The target was a transcriptional regulator of the BadM/Rrf2 family from Candidatus Magasanikbacteria. Its binding site was a mostly helical surface where leucine and phenylalanine side chains lay among positively charged arginines and lysines.

Target sequence: MLQFNKEVDYALQLLLALKSLPEGQLLSLRNFSKGSKISFLFLQRIAFKLKNSGIVKSVKGAQGGYYLAQKPQKITFKNVVDSLEGECVVANCLRAGFCCEKQKTCKVHDVFFNINTKILEYLSAINLGTIANYDK

Starting binder, a nanobody (VHH): QVQLQESGGGLVQAGGSLRLSCAASGSISSDNLMGWYRQAPGKQRELVAAISSSGETEYANSVKGRFTISRDNAANTVYLQMNSLKPEDTAVYYCNVIDMGSDEDDAEYWGQGTQVTVSS

Here is the predicted structure of the unmutated complex.
């Protein structure tokens, strides 16, 4: 069974909170940790990865915090998964830069490639701008 | 620019104790996360313990109650007190620092690792 790990789940919760911020405001990870009951240290590691991927930015200092670096509509579910778990593929032989001696003769590779392409298309179609509309 | 130096590893009998130290040289901000990871042969690197600059801690379930992480912020040093050691604790232990003090340039640093071997 395919599953996303808790890191992806918590990152989406963080990003939705950032989306909901009034303009000009910053999100404190410590305060978000208290409200969401997600470990502060775990959120620090998530925020580090999201910042390195250009999805969020931070302002340091006592009045500092985090905010989205991109418009919600540009932040896809695929972007989030890639920032946390690396390249999203269903099989190792599909990874960019992977070198497999069987690749040109492997019929199963073509099946996995097609499945992977469909999955990535769907993940790229979901973004923060549209997530709230899913519940309708 | 930041260098991490681990010390305190070695060979110890099961039930014994070791204390790991990791000193960060160079400039790091006061807003950082320090931690210890370990990697046994044939296994993936796993988090053992982490500690925030304000002293919040997190532990892997396999070490809770036996290991204690602490830090000295003035010395930029993180410690791991390992008690009641078991053969399954045998691994290379790595120090990790995430420096979050820059608006644009968060950085992650790793030590070279120190071997801990627990004999039965």
């Amino acid at each position: 069974m395919l599953q996303f790990n808790k890191e992806v789940d918590y990152a989406l919760q963080l990003l939705l909170a950032l989306k909901s911020l009034p303009e000009g405001q910053l999100l404190s990870l410590r305060n978000f940790s208290k409200g969401s009951k997600i470990s502060f240290l775990f959120l620090q590691r998530i925020a580090f990865k999201l910042k390195n991927s250009g999805i969020v930015k931070s302002v340091k200092g006592a009045q500092g915090g985090y905010y989205l670096a991109q418009k919600p509509q540009k932040i896809t579910f695929k972007n989030v998964v890639d920032s946390l778990e690396g390249e999203c593929v269903v099989a190792n032989c599909l990874r960019a830069g992977f070198c497999c001696e069987k690749q040109k003769t492997c019929k199963v590779h073509d099946v996995f490639f097609n499945i992977n392409t469909k999955i990535l298309e769907y993940l790229s179609a979901i973004n923060l701008g549209t997530i709230a509309n899913y519940d309708k | 620019q930041v260098q991490l130096q681990e010390s305190g590893g070695g060979l110890v009998q099961a039930g014994g104790s070791l204390r790991l130290s990791c000193a960060a040289s160079g400039s790091i901000s006061s807003d950082n996360l320090m931690g210890w990871y370990r990697q046994a042969p044939g296994k993936q690197r796993e988090l053992v313990a982490a500690i925030s600059s304000s002293g919040e801690t997190e532990y892997a379930n396999s070490v809770k109650g036996r290991f204690t992480i602490s830090r000295d912020n003035a010395a930029n040093t993180v410690y791991l007190q390992m008690n009641s050691l078991k053969p399954e604790d045998t691994a290379v232990y790595y120090c990790n620092v995430i420096d979050m003090g820059s608006d644009e340039d968060d950085a992650e640093y790793w030590g070279q690792g120190t071997q801990v071997t627990v004999s039965s």

Residues are numbered sequentially along each chain, not by an antibody scheme. All structures and effects on binding were computed, not measured. Each design was made from and compared with the best one so far, called the parent sequence.

## Design 1: positions 100 and 102

Phenylalanine in place of Met100 and glutamate in place of Ser102, both in the binder's CDR3 loop, ranked better. Like methionine, Phe100 lay against target Gln44, and it added a backbone hydrogen bond to target Lys60. Glu102 only grazed that lysine and gave up serine's backbone bond to target Lys51, while binder Asp103 lost its bond to the Lys60 backbone. Neither change could be credited alone, and both were carried forward.

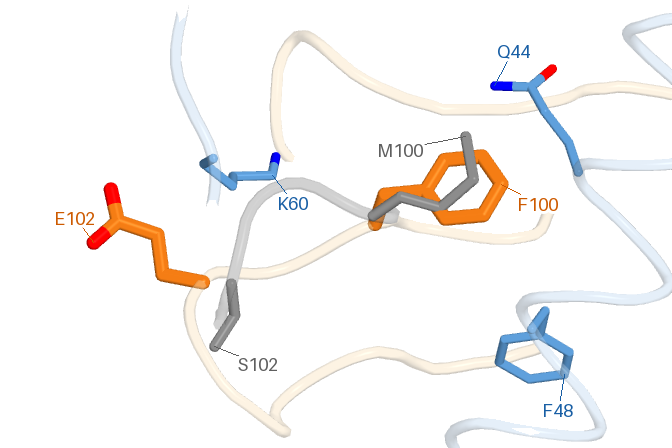
Phenylalanine in place of Met100 and glutamate in place of Ser102, with old side chains gray, new ones orange, and target Gln44, Phe48 and Lys60 blue. The close-ups each come from a single predicted structure, whose polar contacts are dashed; the discussion ignores those that don't recur across predictions.

## Design 2: positions 98 and 101

In CDR3, leucine in place of Ile98 with alanine in place of Gly101 was computed to be neutral. Leu98 still touched target Phe48 and also reached Arg45, Ala101 made a backbone hydrogen bond to target Lys60, and binder Phe100 gained contact with Phe48. The loss of a salt bridge from binder Asp31 to Lys60 may have offset these additions. The parent sequence stayed.

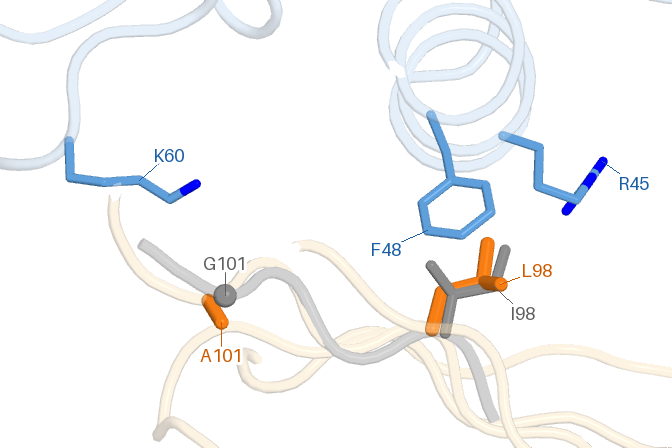
Leucine in place of Ile98 and alanine in place of Gly101, with target Arg45, Phe48 and Lys60.

## Design 3: position 100

Glutamate in place of Phe100 came out far behind in the prediction and was dropped. Phenylalanine had rested on target Gln44, with a backbone bond to Lys60, but the variant could not be placed reliably on the target. A charged group may be costly to bury here, even on a positive surface.

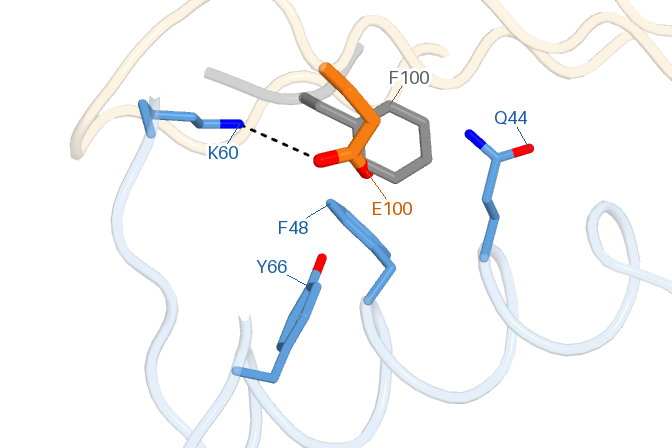
Glutamate in place of Phe100, with target Gln44, Phe48, Lys60 and Tyr66.

## Design 4: position 58

With asparagine in place of Glu58 in CDR2, the binder ranked far worse. The salt bridge to target Arg45 disappeared, leaving the shorter, neutral side chain against target Leu41. Hydrogen bonds from binder Ser54 to target Arg30 and from binder Asp103 to target Lys51 also went. Lost charge or lost reach could have been responsible, and glutamate was retained.

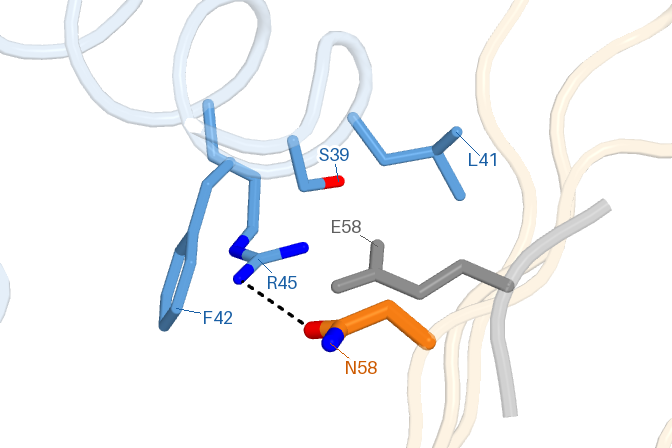
Asparagine in place of Glu58, with target Leu41, Phe42 and Arg45.

## Design 5: position 106

Leucine in place of Asp106 in CDR3 was computed to be strongly unfavorable. Aspartate had sat against target Phe48 and Lys51, pairing with the lysine's charge. Leucine has a similar branched shape but cannot form a salt bridge, a plausible cause, although its modelled complex was too uncertain to show new contacts. It was not kept.

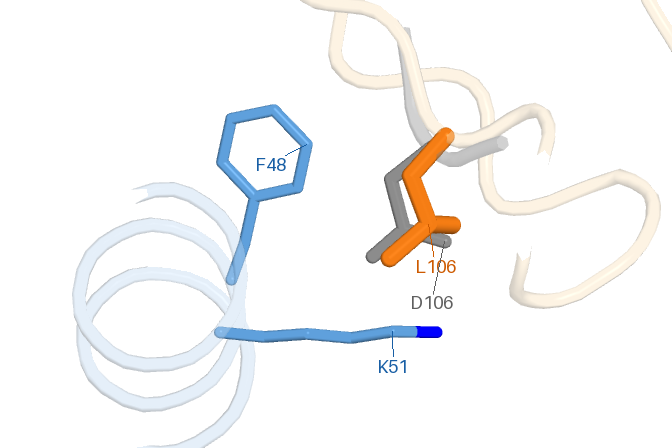
Leucine in place of Asp106, with target Phe48 and Lys51.

## Design 6: position 52

Asparagine in place of Ser52 in CDR2 came out ahead in the prediction and joined the parent sequence. Both small polar residues lay against target Leu41, and the only other difference was a lost hydrogen bond from binder Ser54 to target Arg30. The contacts did not explain the gain.

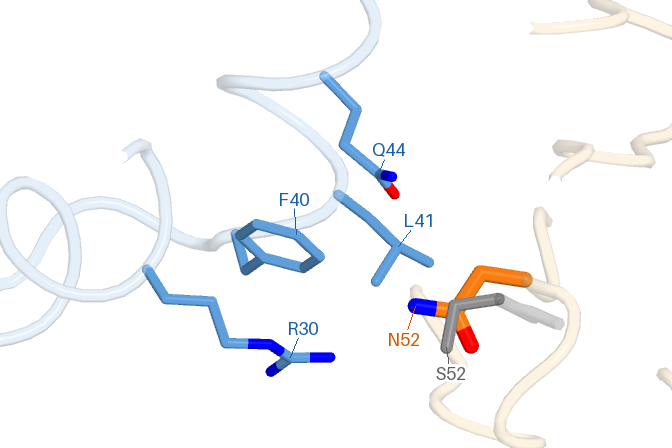
Asparagine in place of Ser52, with target Arg30, Phe40, Leu41 and Gln44.

## Design 7: positions 56 and 101

Serine in place of Glu56 in CDR2, together with phenylalanine in place of Gly101 in CDR3, ranked far worse and was discarded. Ser56 lost the salt bridge to target Arg30 and merely brushed Leu41. Phe101 made a backbone bond to target Lys60, whose salt bridge switched from binder Asp31 to Asp106, and binder Leu47 met target Arg45. Losing the Arg30 pairing was a likely cost, but the bulky ring could also have contributed.

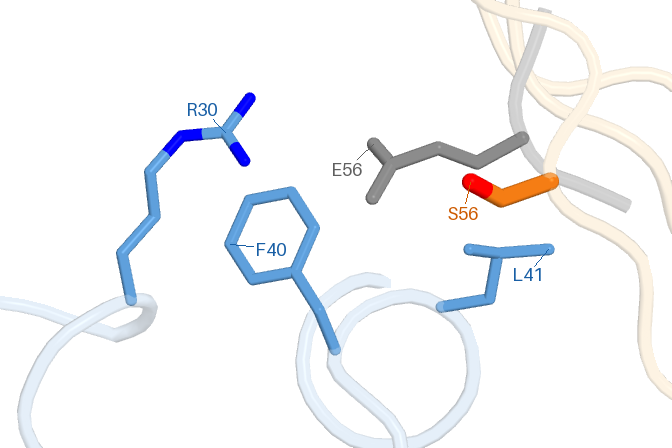
Serine in place of Glu56, with target Arg30, Phe40 and Leu41.

## Design 8: position 101

Proline in place of Gly101 came out level in the prediction. Glycine had scarcely reached target Lys60, whereas proline made a backbone hydrogen bond to it. Binder Leu33 and Asn52 gained contact with target Gln44, and binder Ala50 with target Leu41. However, binder Asp31 and Phe100 lost their bonds to Lys60, and Asp106 its packing against target Lys51. The stiffer loop seemed to trade contacts evenly, and glycine stayed.

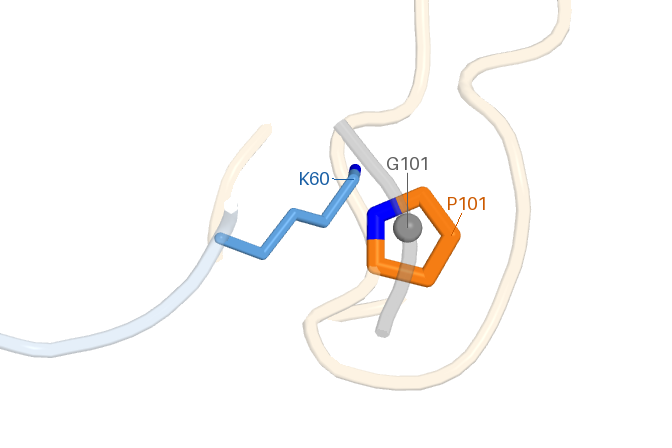
Proline in place of Gly101 near target Lys60, with the old binder overlaid on the new pose.

## Design 9: positions 31 and 106

Combining serine in place of Asp31 in CDR1 with arginine in place of Asp106 was computed to be highly unfavorable. The aspartates had formed salt bridges with target Lys60 and Lys51, respectively, and neither replacement held a stable contact. The backbone bond to Lys60 shifted from binder Phe100 to Gly101. Repulsion between arginine and Lys51 would fit, though that change was not isolated. Both were dropped.

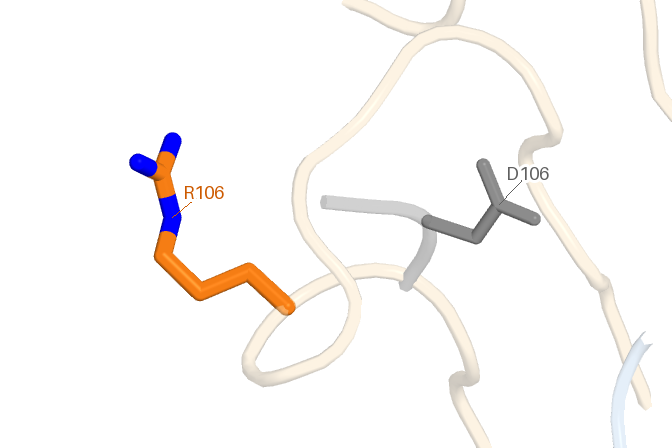
Arginine in place of Asp106, with the old binder overlaid on the new pose and no target residue near enough to draw.

## Design 10: position 108

Glutamine in place of Glu108 in CDR3 ranked about the same and was not adopted. Both side chains leaned on target Phe48, suggesting that this contact did not need a charge. New contacts from binder Leu47, Asn52 and Glu58 to target Arg45, Gln44 and Phe42, respectively, brought no predicted benefit.

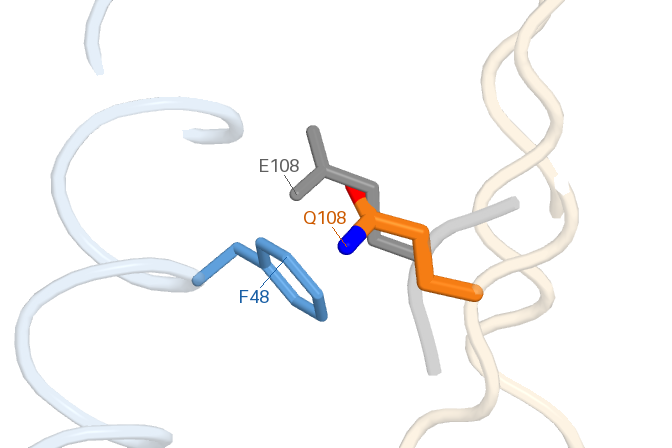
Glutamine in place of Glu108, with target Phe48.

## Design 11: position 58

Glutamine in place of Glu58 was computed to be neutral, leaving the parent sequence unchanged. It touched target Leu41 without the salt bridge to Arg45, while binder Asn52 gained a hydrogen bond to target Gln44. Glutamine preserves glutamate's length and asparagine does not, so reach may have mattered more than charge, although the two amides were tried in different parent sequences.

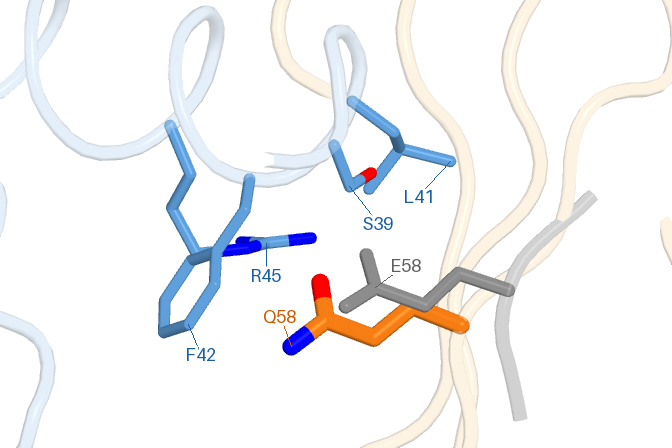
Glutamine in place of Glu58, with target Leu41, Phe42 and Arg45.

## Design 12: position 57

With methionine in place of Thr57 in CDR2, the ranking hardly moved. Either residue only skimmed target Leu41, so the longer hydrophobic side chain apparently found nothing more to cover. Threonine remained.

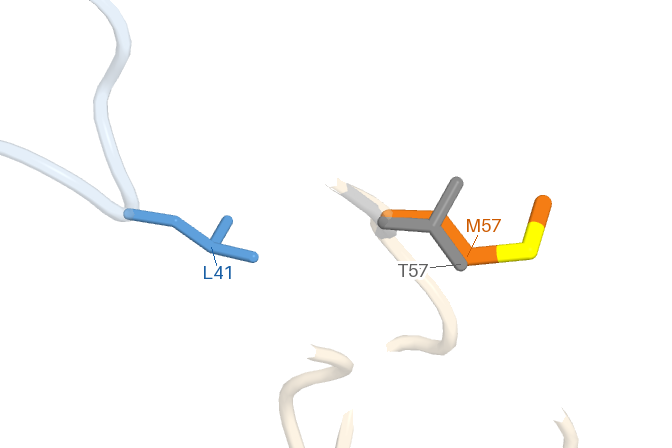
Methionine in place of Thr57, with target Leu41.

## Design 13: position 51

Leucine in place of Ile51 in CDR2 came out even in the prediction and was left behind. Both isomers had only marginal contact with target Leu41, which may explain the tolerance. Added hydrogen bonds from binder Asn52 to target Gln44 and from binder Gly101 to target Lys60 made no evident difference.

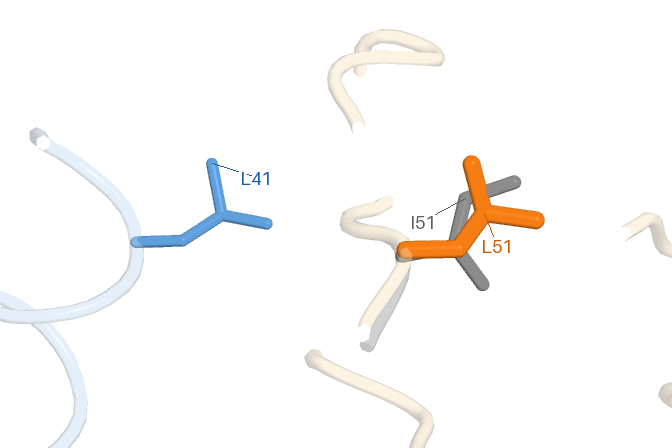
Leucine in place of Ile51, with target Leu41.

## Design 14: positions 100 and 106

A design with glutamine in place of Phe100 and tryptophan in place of Asp106 ranked worse. Gln100 kept the backbone bond to target Lys60 but no longer rested on Gln44. Trp106 covered target Phe48 and Lys51 without a salt bridge. Binder Asp31 also lost its bridge to Lys60, while binder Leu33 and Asn52 reached target Gln44, and Glu58 reached target Phe42. Either change could have caused the decline, and neither was kept.

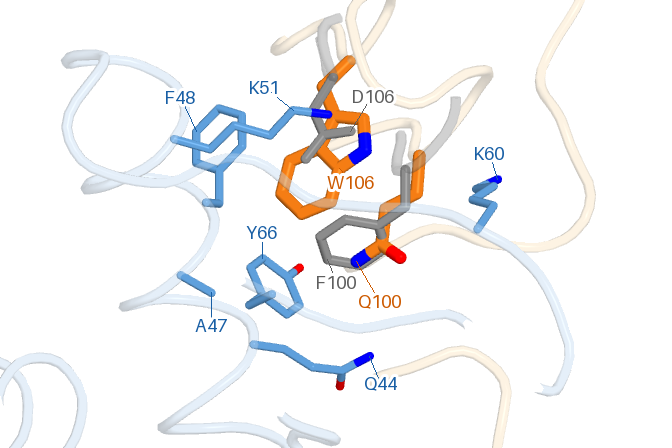
Tryptophan in place of Asp106 and glutamine in place of Phe100, with target Gln44, Phe48, Lys51 and Lys60.

## Design 15: position 104

Serine in place of Glu104 in CDR3 ranked alongside the parent sequence, which was retained. Glutamate had lightly touched target Lys51 and Ser58, and serine grazed only the lysine, consistent with a peripheral side chain. Binder Leu47, Ala50 and Asn52 gained contacts, while Asp31 lost its salt bridge to target Lys60.

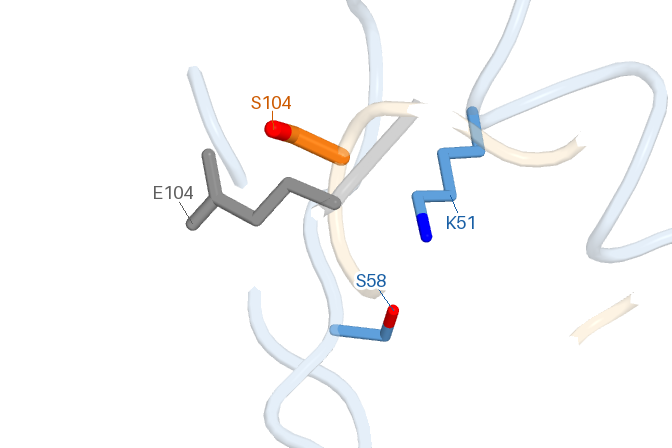
Serine in place of Glu104, with target Lys51 and Ser58.

## Design 16: position 33

Isoleucine in place of Leu33 in CDR1 was computed to be favorable and was carried forward. Leucine had contacted target Leu41 and Arg45, whereas isoleucine sat against Leu41 and Gln44. Binder Asn52 gained a hydrogen bond to target Gln44 and Glu58 met target Phe42, though Asp31 lost its bridge to target Lys60. Those three shifts had also appeared in designs that did not improve, so the benefit may have come from the fit of isoleucine, which branches closer to the backbone.

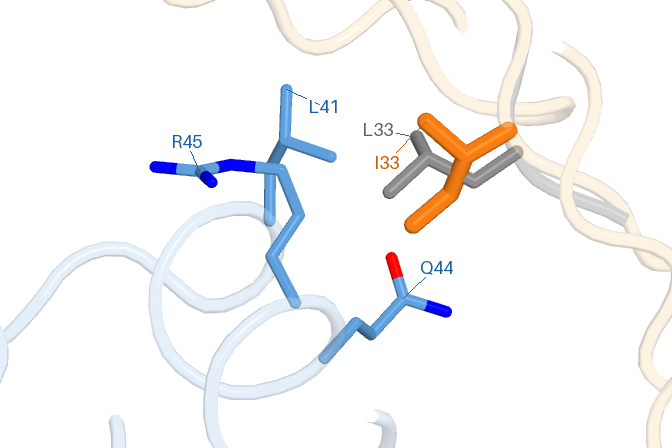
Isoleucine in place of Leu33, with target Leu41, Gln44 and Arg45.

## Design 17: position 52

Arginine in place of Asn52 came out far behind in the prediction. It still hydrogen-bonded to target Gln44, but left Leu41 to lie along Phe40 and Gln44, bringing its positive charge close to target Arg30. Binder Glu58, Phe100 and Asp106 each lost a contact too. Repulsion and extra bulk probably unsettled the interface, and asparagine stayed.

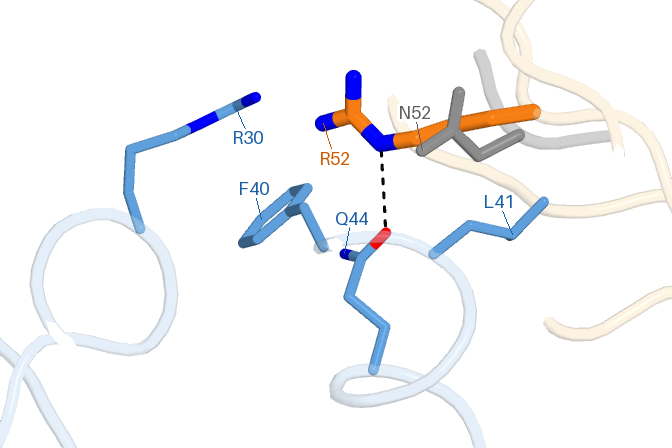
Arginine in place of Asn52, with target Arg30, Phe40, Leu41 and Gln44.

## Design 18: position 58

Valine in place of Glu58 ranked worse and was not adopted. It kept contact with target Leu41 but lost Phe42 and the salt bridge to Arg45, which gained a hydrogen bond from binder Tyr37. Like asparagine, valine may have been too short for this position.

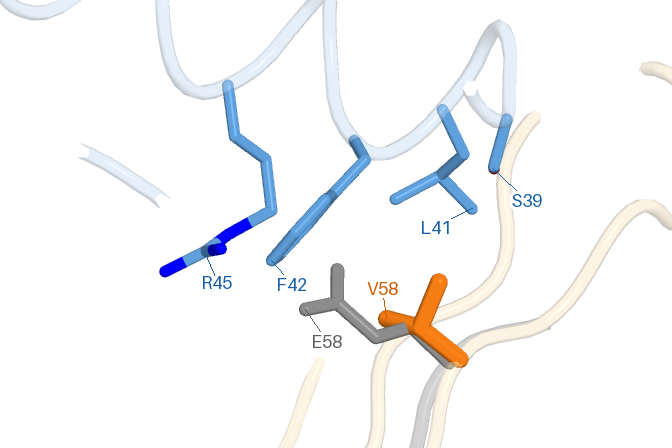
Valine in place of Glu58, with target Leu41, Phe42 and Arg45.

## The final design

Design 16 was the best overall and ranked far better than the start, with a confidently predicted interface. It carried isoleucine in place of Leu33, asparagine in place of Ser52, phenylalanine in place of Met100 and glutamate in place of Ser102.

Final sequence: QVQLQESGGGLVQAGGSLRLSCAASGSISSDNIMGWYRQAPGKQRELVAAINSSGETEYANSVKGRFTISRDNAANTVYLQMNSLKPEDTAVYYCNVIDFGEDEDDAEYWGQGTQVTVSS

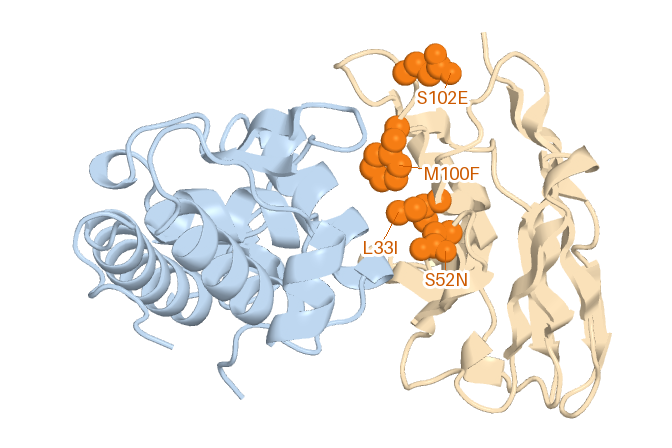
The final complex, with the target pale blue, the binder pale orange and side chains that differ from the start as orange spheres.

## What the predictions favored

The predictions favored close packing on target Leu41, Gln44 and Phe48. On the binder, that meant isoleucine at 33, a compact amide at 52, a branched hydrophobic residue at 98 and a hydrophobic one at 100, where phenylalanine came in together with Glu102. Position 108 accepted either glutamate or glutamine against Phe48.

Around this patch, they favored acidic residues facing the target's positive charges: binder Glu56 with Arg30, Glu58 with Arg45 and Asp106 with Lys51. Every design that replaced Asp106 fell behind, whereas the evidence for Glu56 came only from a paired change. At 58, a long polar side chain appeared sufficient.

The changes to avoid were arginine at 52, glutamate at 100, short side chains at 58, and removal of the acid at 106 or, less certainly, 56. Those tried at the lightly touching positions 51, 57 and 104 offered no predicted gain.